# Fitting a two-helix minibinder to TerB

A surface that mixes hydrocarbon with charge poses a chemical problem. Nonpolar side chains gain from being buried against a partner, while polar groups give up water on burial and need something in return. Our target, the tellurite resistance protein TerB from Alphaproteobacteria, presents such a surface to a 65-residue minibinder.

Target sequence: MSVTAQDALIHLMIIAASADMHVTETEIGRIDGLVSRLPVFEGYDRSRLTSVANGAVDLVNANGLEGALEQLLRSIPERLHDTAYALAVEVTAVDLLLEQEELRFLELLRDHLDLDRLVTAAIERAARARLRRVQ

Starting binder sequence: MSKKEKKLKKVKKLAKKNIKEIEKFAEKASKKDGDSESLLALYNYAKALMKAFYAEKIKEIEEED

The predicted pose of the binder on its target:
């Protein structure tokens, strides 16, 4: 399976949403909206999603979560590693409750991304600020 | 029932519930006007990943000493 950087970012968001083994309409809607609007996804051919999904499942089944993550990150240029982290945080922070599984996933991701801790902390704080509800 | 057996029963029950819930979301998305094709693809993807994650969790529990 050969994945583009855009494919890998979508995989990462879906894995982030699935990390607590419970996926909500809000999380999927957020991913759909991000793919539709963000510049990093400009030109993405959405007809690829079914075949990309099948490949991702095969990757996780063959290598486990950490192995799949390692392979996906090879498809993401280093200049987009902060983008990758930001997308994962935005998807996991949708409910503003981080379960142990989501925290473990974000820790695993940080370990592989080689980002300054100040950068990851700023990303986490910004996501919290943006995703609040008025009520 | 052992602690392992209680864990397995709980995880299998949760898997069944959460997989059914995604299936309901996918069916709802397929009936809406507009861009339902994109949402359906995302839900089917999440369902497949959740099945894989639950299978791995069950395997981990079964391999506990």
């Amino acid at each position: 399976m050969s994945v583009t950087a855009q494919d890998a970012l979508i995989h990462l968001m879906i894995i982030a949403a699935s990390a607590d083994m419970h996926v909500t309409e809000t999380e999927i809607g957020r991913i759909d909206g991000l793919v539709s609007r963000l510049p990093v996804f400009e030109g993405y051919d959405r007809s690829r999603l079914t075949s990309v999904a099948n490949g991702a499942v095969d990757l996780v089944n063959a290598n486990g979560l950490e192995g799949a993550l390692e392979q996906l990150l090879r498809s993401i240029p280093e200049r987009l590693h902060d983008t990758a982290y930001a997308l994962a945080v935005e998807v996991t922070a949708v409910d503003l409750l981080l379960e142990q599984e989501e925290l473990r996933f974000l820790e695993l991701l940080r370990d592989h991304l080689d980002l300054d801790r100040l950068v990851t902390a700023a990303i986490e704080r910004a996501a919290r600020a943006r995703l609040r509800r008025v009520q | 029932m052992s602690k392992k057996e209680k864990k397995l029963k709980k995880v299998k029950k949760l898997a069944k519930k959460n997989i059914k819930e995604i299936e309901k979301f996918a069916e709802k998305a397929s009936k809406k006007d507009g861009d339902s094709e994109s949402l359906l693809a995302l839900y089917n993807y999440a369902k497949a990943l959740m099945k894989a994650f639950y299978a791995e969790k069950i395997k981990e529990i079964e391999e506990e000493d």

On the target, helices supply nonpolar residues such as Ile14, Ile15, Ile28 and Val57, along with the charged Glu25, Asp32 and Arg46. A loop contributes Met21, His22 and Val23. The binder's first helix lies against this loop, and its second runs across the helical surface.

All structures here, and all verdicts on whether binding rises, falls or holds, come from computation rather than measurement. Each candidate carries substitutions in the binder and is compared with the current lead, the best design up to that point.

## A15S and Y54F

The predicted effect of A15S with Y54F is favorable for binding. Position 15, in the first helix, makes no steady target contact as either residue. In the second helix, Phe54 still packs against the target's Met21 but lacks the hydroxyl that hydrogen-bonded to its backbone. That bond appears dispensable, although the contacts do not explain the gain. This candidate becomes the current lead.

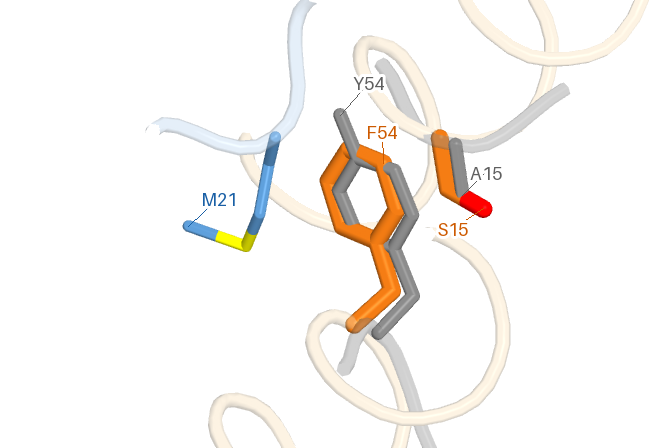
Y54F and A15S with target Met21; in all close-ups, old side chains are gray, new ones orange and target residues blue. Only one of the repeated predictions is pictured each time, with dashes for its possible hydrogen bonds; the discussion ignores those that don't recur across predictions.

## A46T

A46T is expected to make the binder bind much worse. Ala46, in the second helix, rests against the target's Val23, and threonine also reaches Ile28. Meanwhile, binder Ile22 loses target Val23 and binder Phe53 loses target Ala19. A branched, polar side chain may fit poorly here and displace its neighbors.

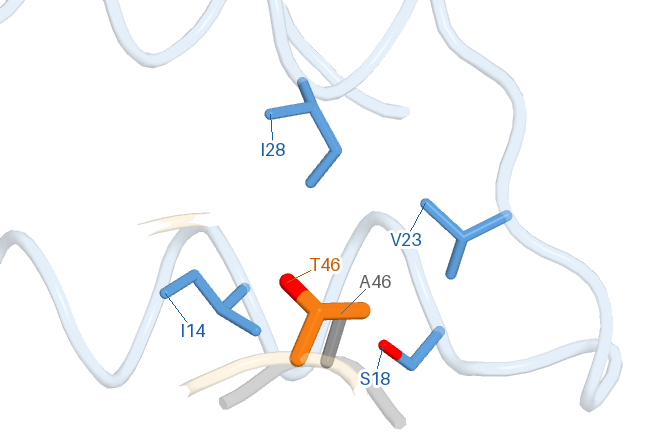
A46T with target Ile14, Ser18, Val23 and Ile28.

## L39H, F53L and K57W

Together, L39H, F53L and K57W are likely detrimental to binding. His39 adds a hydrogen bond to the target's Asp32, and Trp57 packs against Met21, which lysine only grazed. Leu53, however, keeps target Met21 and Leu65 while losing Ile15, Ser18 and Ala19. Losing the broad aromatic ring plausibly outweighs the additions, though no substitution is tested alone.

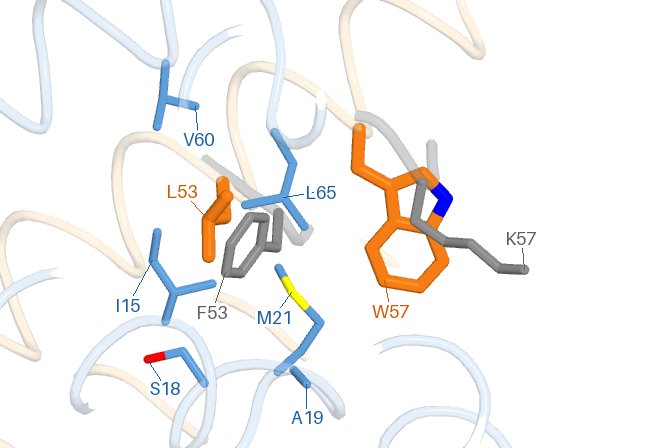
F53L and K57W with target Ile15, Ser18, Ala19, Met21, Val60 and Leu65.

## E21A, Y45S and F54L

For E21A, Y45S and F54L, the computed effect is unfavorable. Ala21 cannot make glutamate's hydrogen bond to the target's His22, and Leu54 hardly reaches Met21. Ser45 gives up tyrosine's contacts with target His11, Ile14 and Ala56, but stays against Ala53 and hydrogen-bonds to its backbone. With contacts lost at every edited position, this candidate alone cannot assign blame.

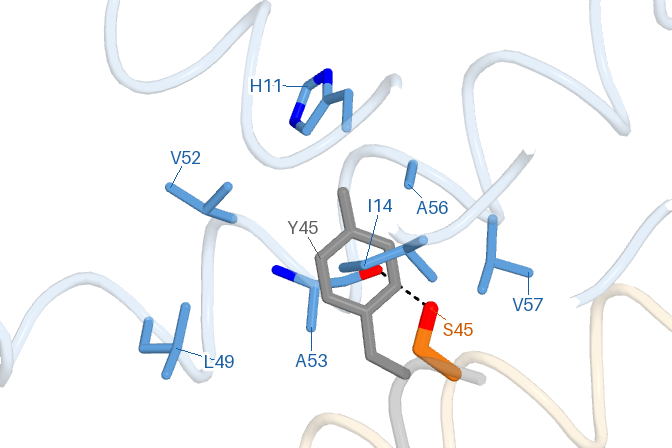
Y45S with target His11, Ile14, Ala53, Ala56 and nearby residues.

## F25L and S38E

F25L with S38E is predicted to weaken binding. Leu25, in the first helix, keeps the target's Glu25 but loses Thr24. Ser38 hydrogen-bonds to target Asp32 and Arg46, whereas glutamate only packs against Arg46. Its negative charge finds no salt bridge and may be repelled by Asp32.

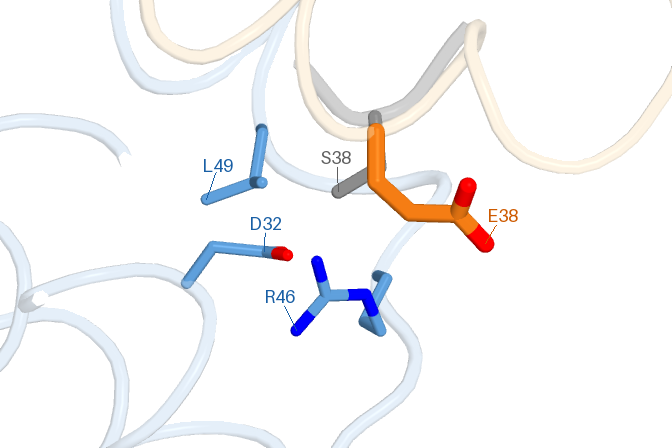
S38E with target Asp32, Arg46 and Leu49.

## E21R and F25L

Relative to the current lead, E21R with F25L is likely to be strongly detrimental. Arg21 trades the hydrogen bond to the target's His22 for one to the backbone of Val23, and Leu25 again loses Thr24. Binder Leu49 and Phe53 also lose contacts. F25L accompanies a smaller decline in the previous candidate, which casts suspicion on the charge reversal without proving it responsible.

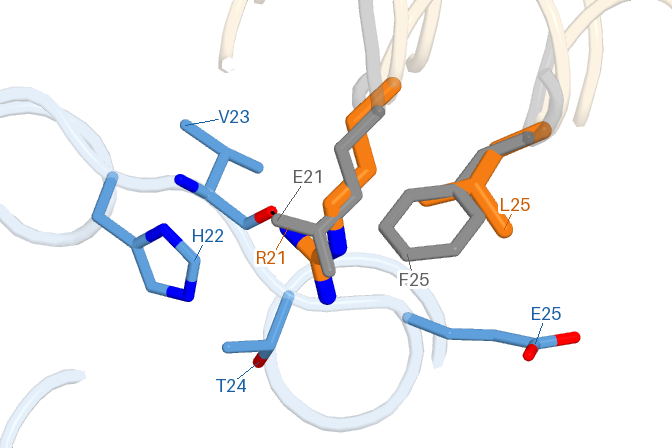
E21R and F25L with target His22, Val23, Thr24 and Glu25.

## I22L and Y45L

The modelled effect of I22L with Y45L is about neutral. Leu22 packs against the target's Val23 as isoleucine does. Leu45 retains target Ile14 and Ala53 but lets go of His11 and Ala56. Unless the substitutions offset each other, the tyrosine ring contributes little. The current lead stays in place.

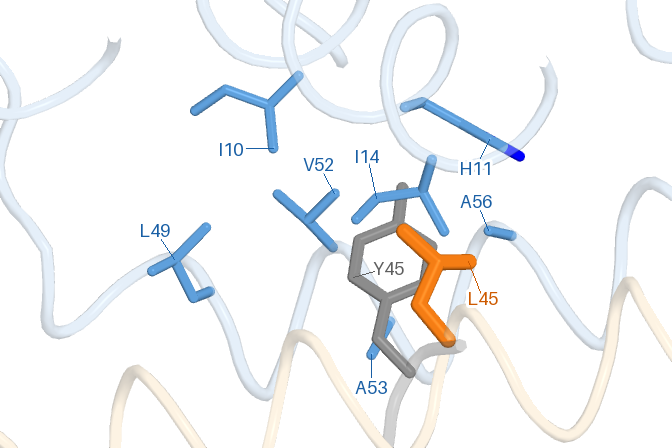
Y45L with target His11, Ile14, Ala53, Ala56 and nearby residues.

## I22F and L42I

With I22F and L42I, the binder is expected to bind far less well. Phe22 extends beyond the target's Val23 to Ile28. Ile42 keeps target Ile28 and Leu49 but loses Asp32, and binder Glu21 loses its hydrogen bond to target His22. Extra bulk beside the loop, or branching close to the backbone at position 42, could disturb the fit.

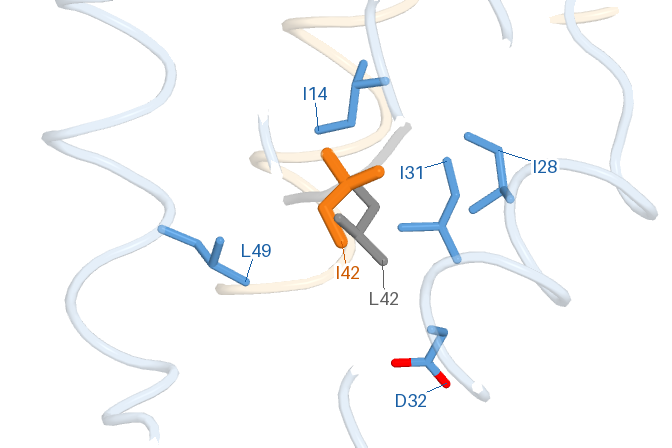
L42I with target Ile14, Ile28, Ile31, Asp32 and Leu49.

## A46S

A46S is likely detrimental to binding. Serine touches the target's Val23 just as alanine does, so the contacts offer little explanation. Serine and threonine both bring a hydroxyl to a largely nonpolar spot, and both favor helices less than alanine. Either property could account for their results.

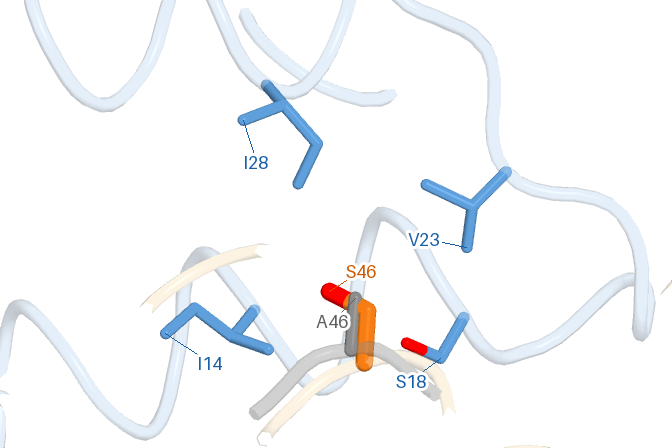
A46S with target Ile14, Ser18, Val23 and Ile28.

## L49E and K57Q

The predicted effect of L49E with K57Q is very unfavorable, and the candidate cannot be placed reliably on the target. In the current lead, Leu49 nestles among target Ile14, Ile15, Val57 and Val60, while Lys57 merely brushes Met21. The cost of burying a carboxylate among hydrocarbons is the more probable cause.

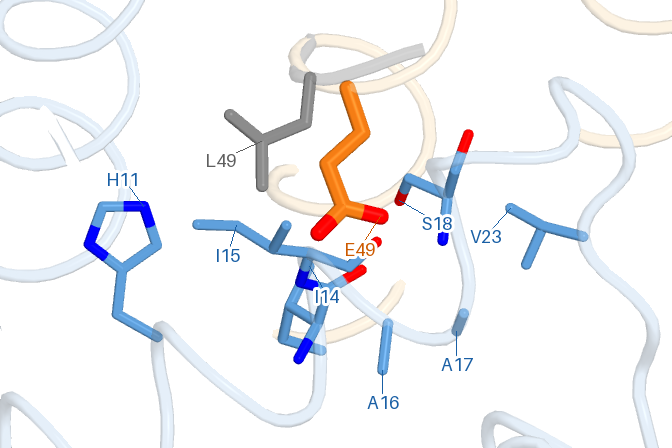
L49E, overlaid on the earlier design's pose, with target Ile14, Ile15, Ser18 and nearby residues.

## L42I and A48I

L42I with A48I lowers the expected affinity. This time Ile42 keeps the target's Ile28 and Asp32, gains Ile14 and loses Leu49. Ile48 reaches only target Val57, as alanine already does, and binder Leu49 loses target Val60. Both candidates containing Ile42 decline, hinting that leucine's shape matters, although each carries another substitution.

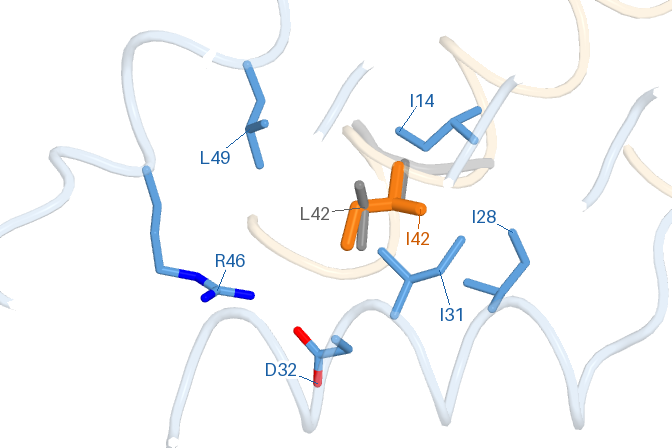
L42I with target Ile14, Ile28, Ile31, Asp32, Arg46 and Leu49.

## L42Q

L42Q is likely to harm binding greatly, and the model yields no dependable bound arrangement. Leu42 lies against the target's Ile28, Asp32 and Leu49. Glutamine is of similar size but ends in an amide, which presumably finds too little to replace its water here. This single substitution makes a direct case for a nonpolar residue.

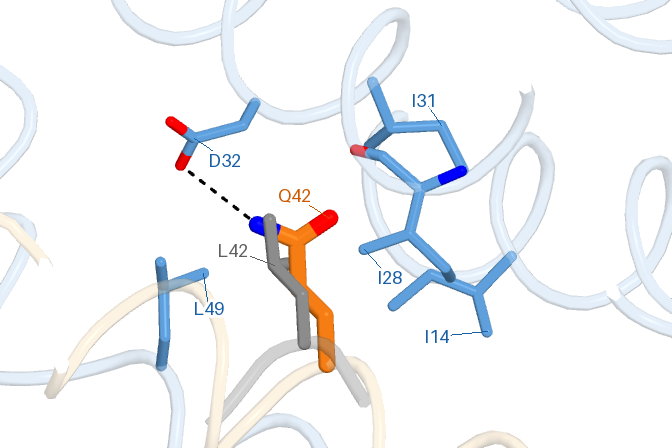
L42Q with target Ile14, Ile28, Ile31, Asp32 and Leu49.

## Y45S

On its own, Y45S has a favorable predicted effect. Serine keeps the target's Ile14 and Ala53 while releasing His11 and Ala56. Binder Leu49 now reaches target Ala56, so removing the ring may let the helix settle better. The earlier decline with Y45S therefore points toward E21A, F54L or both. This candidate becomes the current lead.

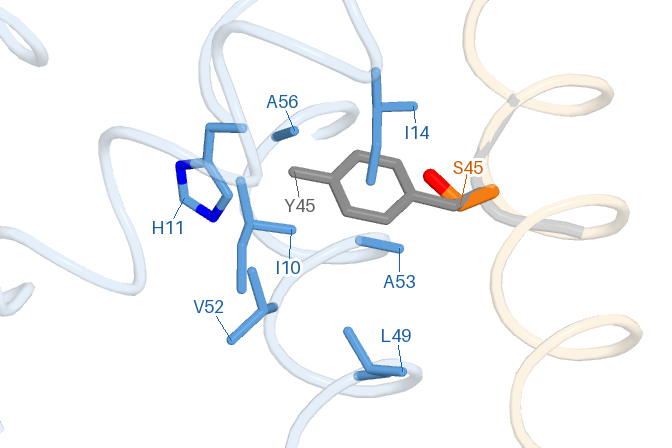
Y45S with target His11, Ile14, Ala53, Ala56 and nearby residues.

## F25N and S45G

F25N with S45G is expected to make the binder bind better. Asn25 leaves the target's Thr24 and only skims Glu25, while Gly45 has scant contact with Ile14, Ala53 and Val57. The backbone of binder Ala46, however, gains a hydrogen bond to target Ser18. Smaller residues may allow a closer approach, though neither substitution can take sole credit. Both pass into the current lead.

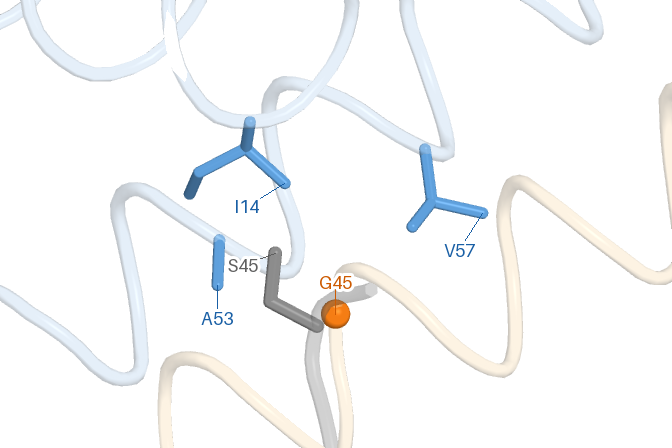
S45G with target Ile14, Ala53 and Val57.

## L49E and F53Y

L49E with F53Y is likely to be severely detrimental, again leaving no credible placement on the target. Leu49 in the current lead contacts a mostly nonpolar patch including target Ile15, Val57 and Val60, and Phe53 lies against Ser18, Ala19, Met21, Val60 and Leu65. The recurrence with Glu49 supports the buried-charge explanation and leaves the tyrosine's effect unknown.

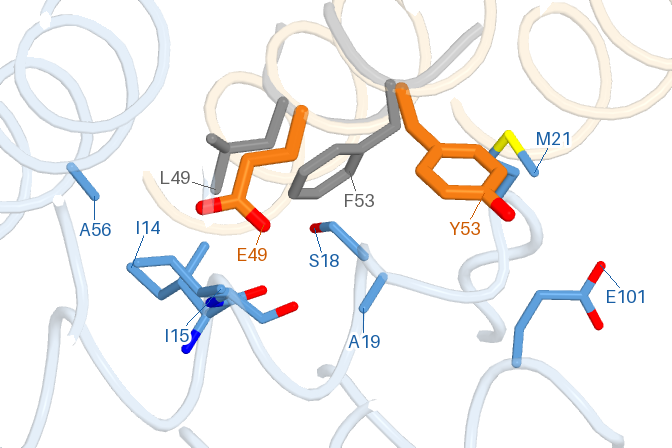
L49E and F53Y, overlaid on the earlier design's pose, with target Ile14, Ile15, Ser18, Met21 and nearby residues.

## N25Q and A46L

The computed effect of N25Q with A46L is strongly unfavorable. Gln25 packs against the target's Glu25, but Leu46 swaps Val23 for Ile28 and loses the backbone hydrogen bond to Ser18. The bond from binder Glu21 to target His22 also disappears. Leucine is nonpolar and suits helices, so any harm it does probably comes from its size.

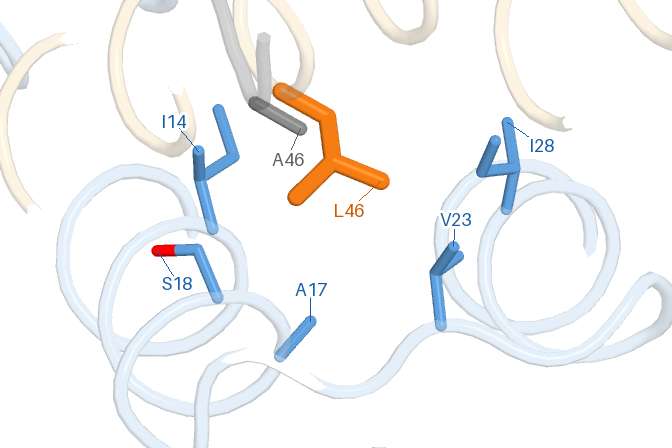
A46L with target Ile14, Ala17, Ser18, Val23 and Ile28.

## F53M and F54H

F53M with F54H is predicted to make binding much weaker. Met53 holds the target's Ser18 and Ala19 but loses Met21, Val60 and Leu65. His54 still meets Met21, with a more polar ring, and binder Ala46 loses its bond to target Ser18. Like leucine, methionine seems unable to cover the surface that Phe53 spans, though the histidine may share the blame.

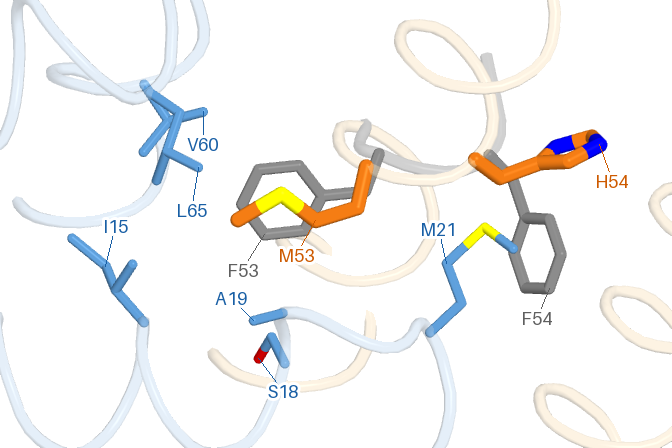
F53M and F54H with target Ile15, Ser18, Ala19, Met21, Val60 and Leu65.

## L39K, A41P and L49T

L39K, A41P and L49T together are likely beneficial for binding. Lys39 stays against the target's Asp32, a complementary charge, though no salt bridge appears. Pro41 retains target Leu49 and Thr50, and sits near the start of its helix, where proline is more easily tolerated.

Thr49 loses target Ile14, Ala56 and Val60, but keeps Ile15, Ser18 and Val57 and hydrogen-bonds to the Val57 backbone. Unlike glutamate, it is uncharged, and its hydroxyl has a partner. The individual contributions cannot be separated, and all three substitutions are kept.

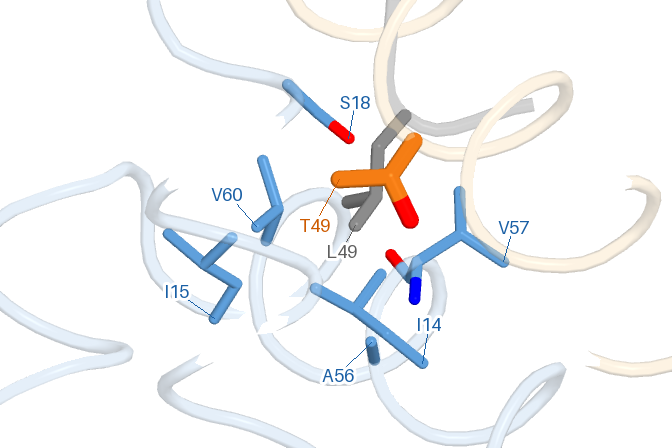
L49T with target Ile14, Ile15, Ser18, Ala56, Val57 and Val60.

## The final design

This last candidate is the best overall, with a confidently modelled interface and far better predicted binding than the start. It carries A15S, F25N, L39K, A41P, Y45G, L49T and Y54F.

Final binder sequence: MSKKEKKLKKVKKLSKKNIKEIEKNAEKASKKDGDSESKLPLYNGAKATMKAFFAEKIKEIEEED

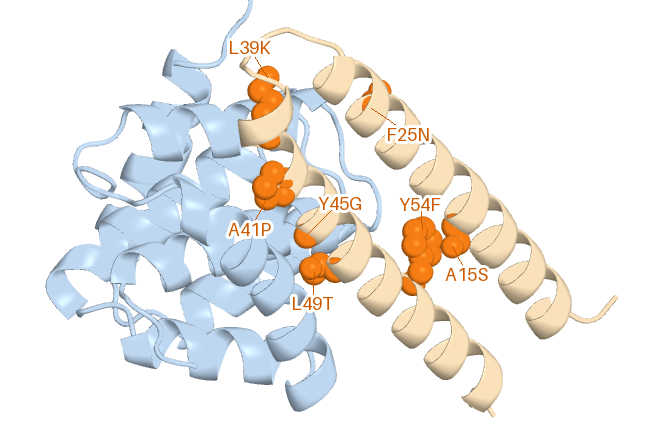
The final complex, with the target pale blue, the binder pale orange and side chains that differ from the start as orange spheres.

## What this target wants from a binder

The predictions favor an interface carried by the second helix, with leucine at binder position 42 against target Ile28 and Ile31, and phenylalanine at 53 spanning Ile15, Met21 and Leu65. Between them, small residues do best: alanine at 46 beside target Val23, and serine or glycine at 45. Position 49 accepts leucine, or threonine with a hydrogen-bond partner.

Around the target's loop, the favored designs keep nonpolar Ile22, Met50 and Phe54 on the binder, with Glu21 bonded to target His22. They also retain binder Asn18 against the Met21 backbone and Lys28 paired with target Glu25, though neither is varied.

The clearest things to avoid, according to the predictions, are a negative charge at binder position 49, a polar amide at 42, and added bulk or a hydroxyl at 46. Evidence from combined substitutions also discourages isoleucine at 42, glutamate at 38, and replacing Glu21 or Phe53. On this surface, a close fit with satisfied polar groups appears to matter more than adding contacts.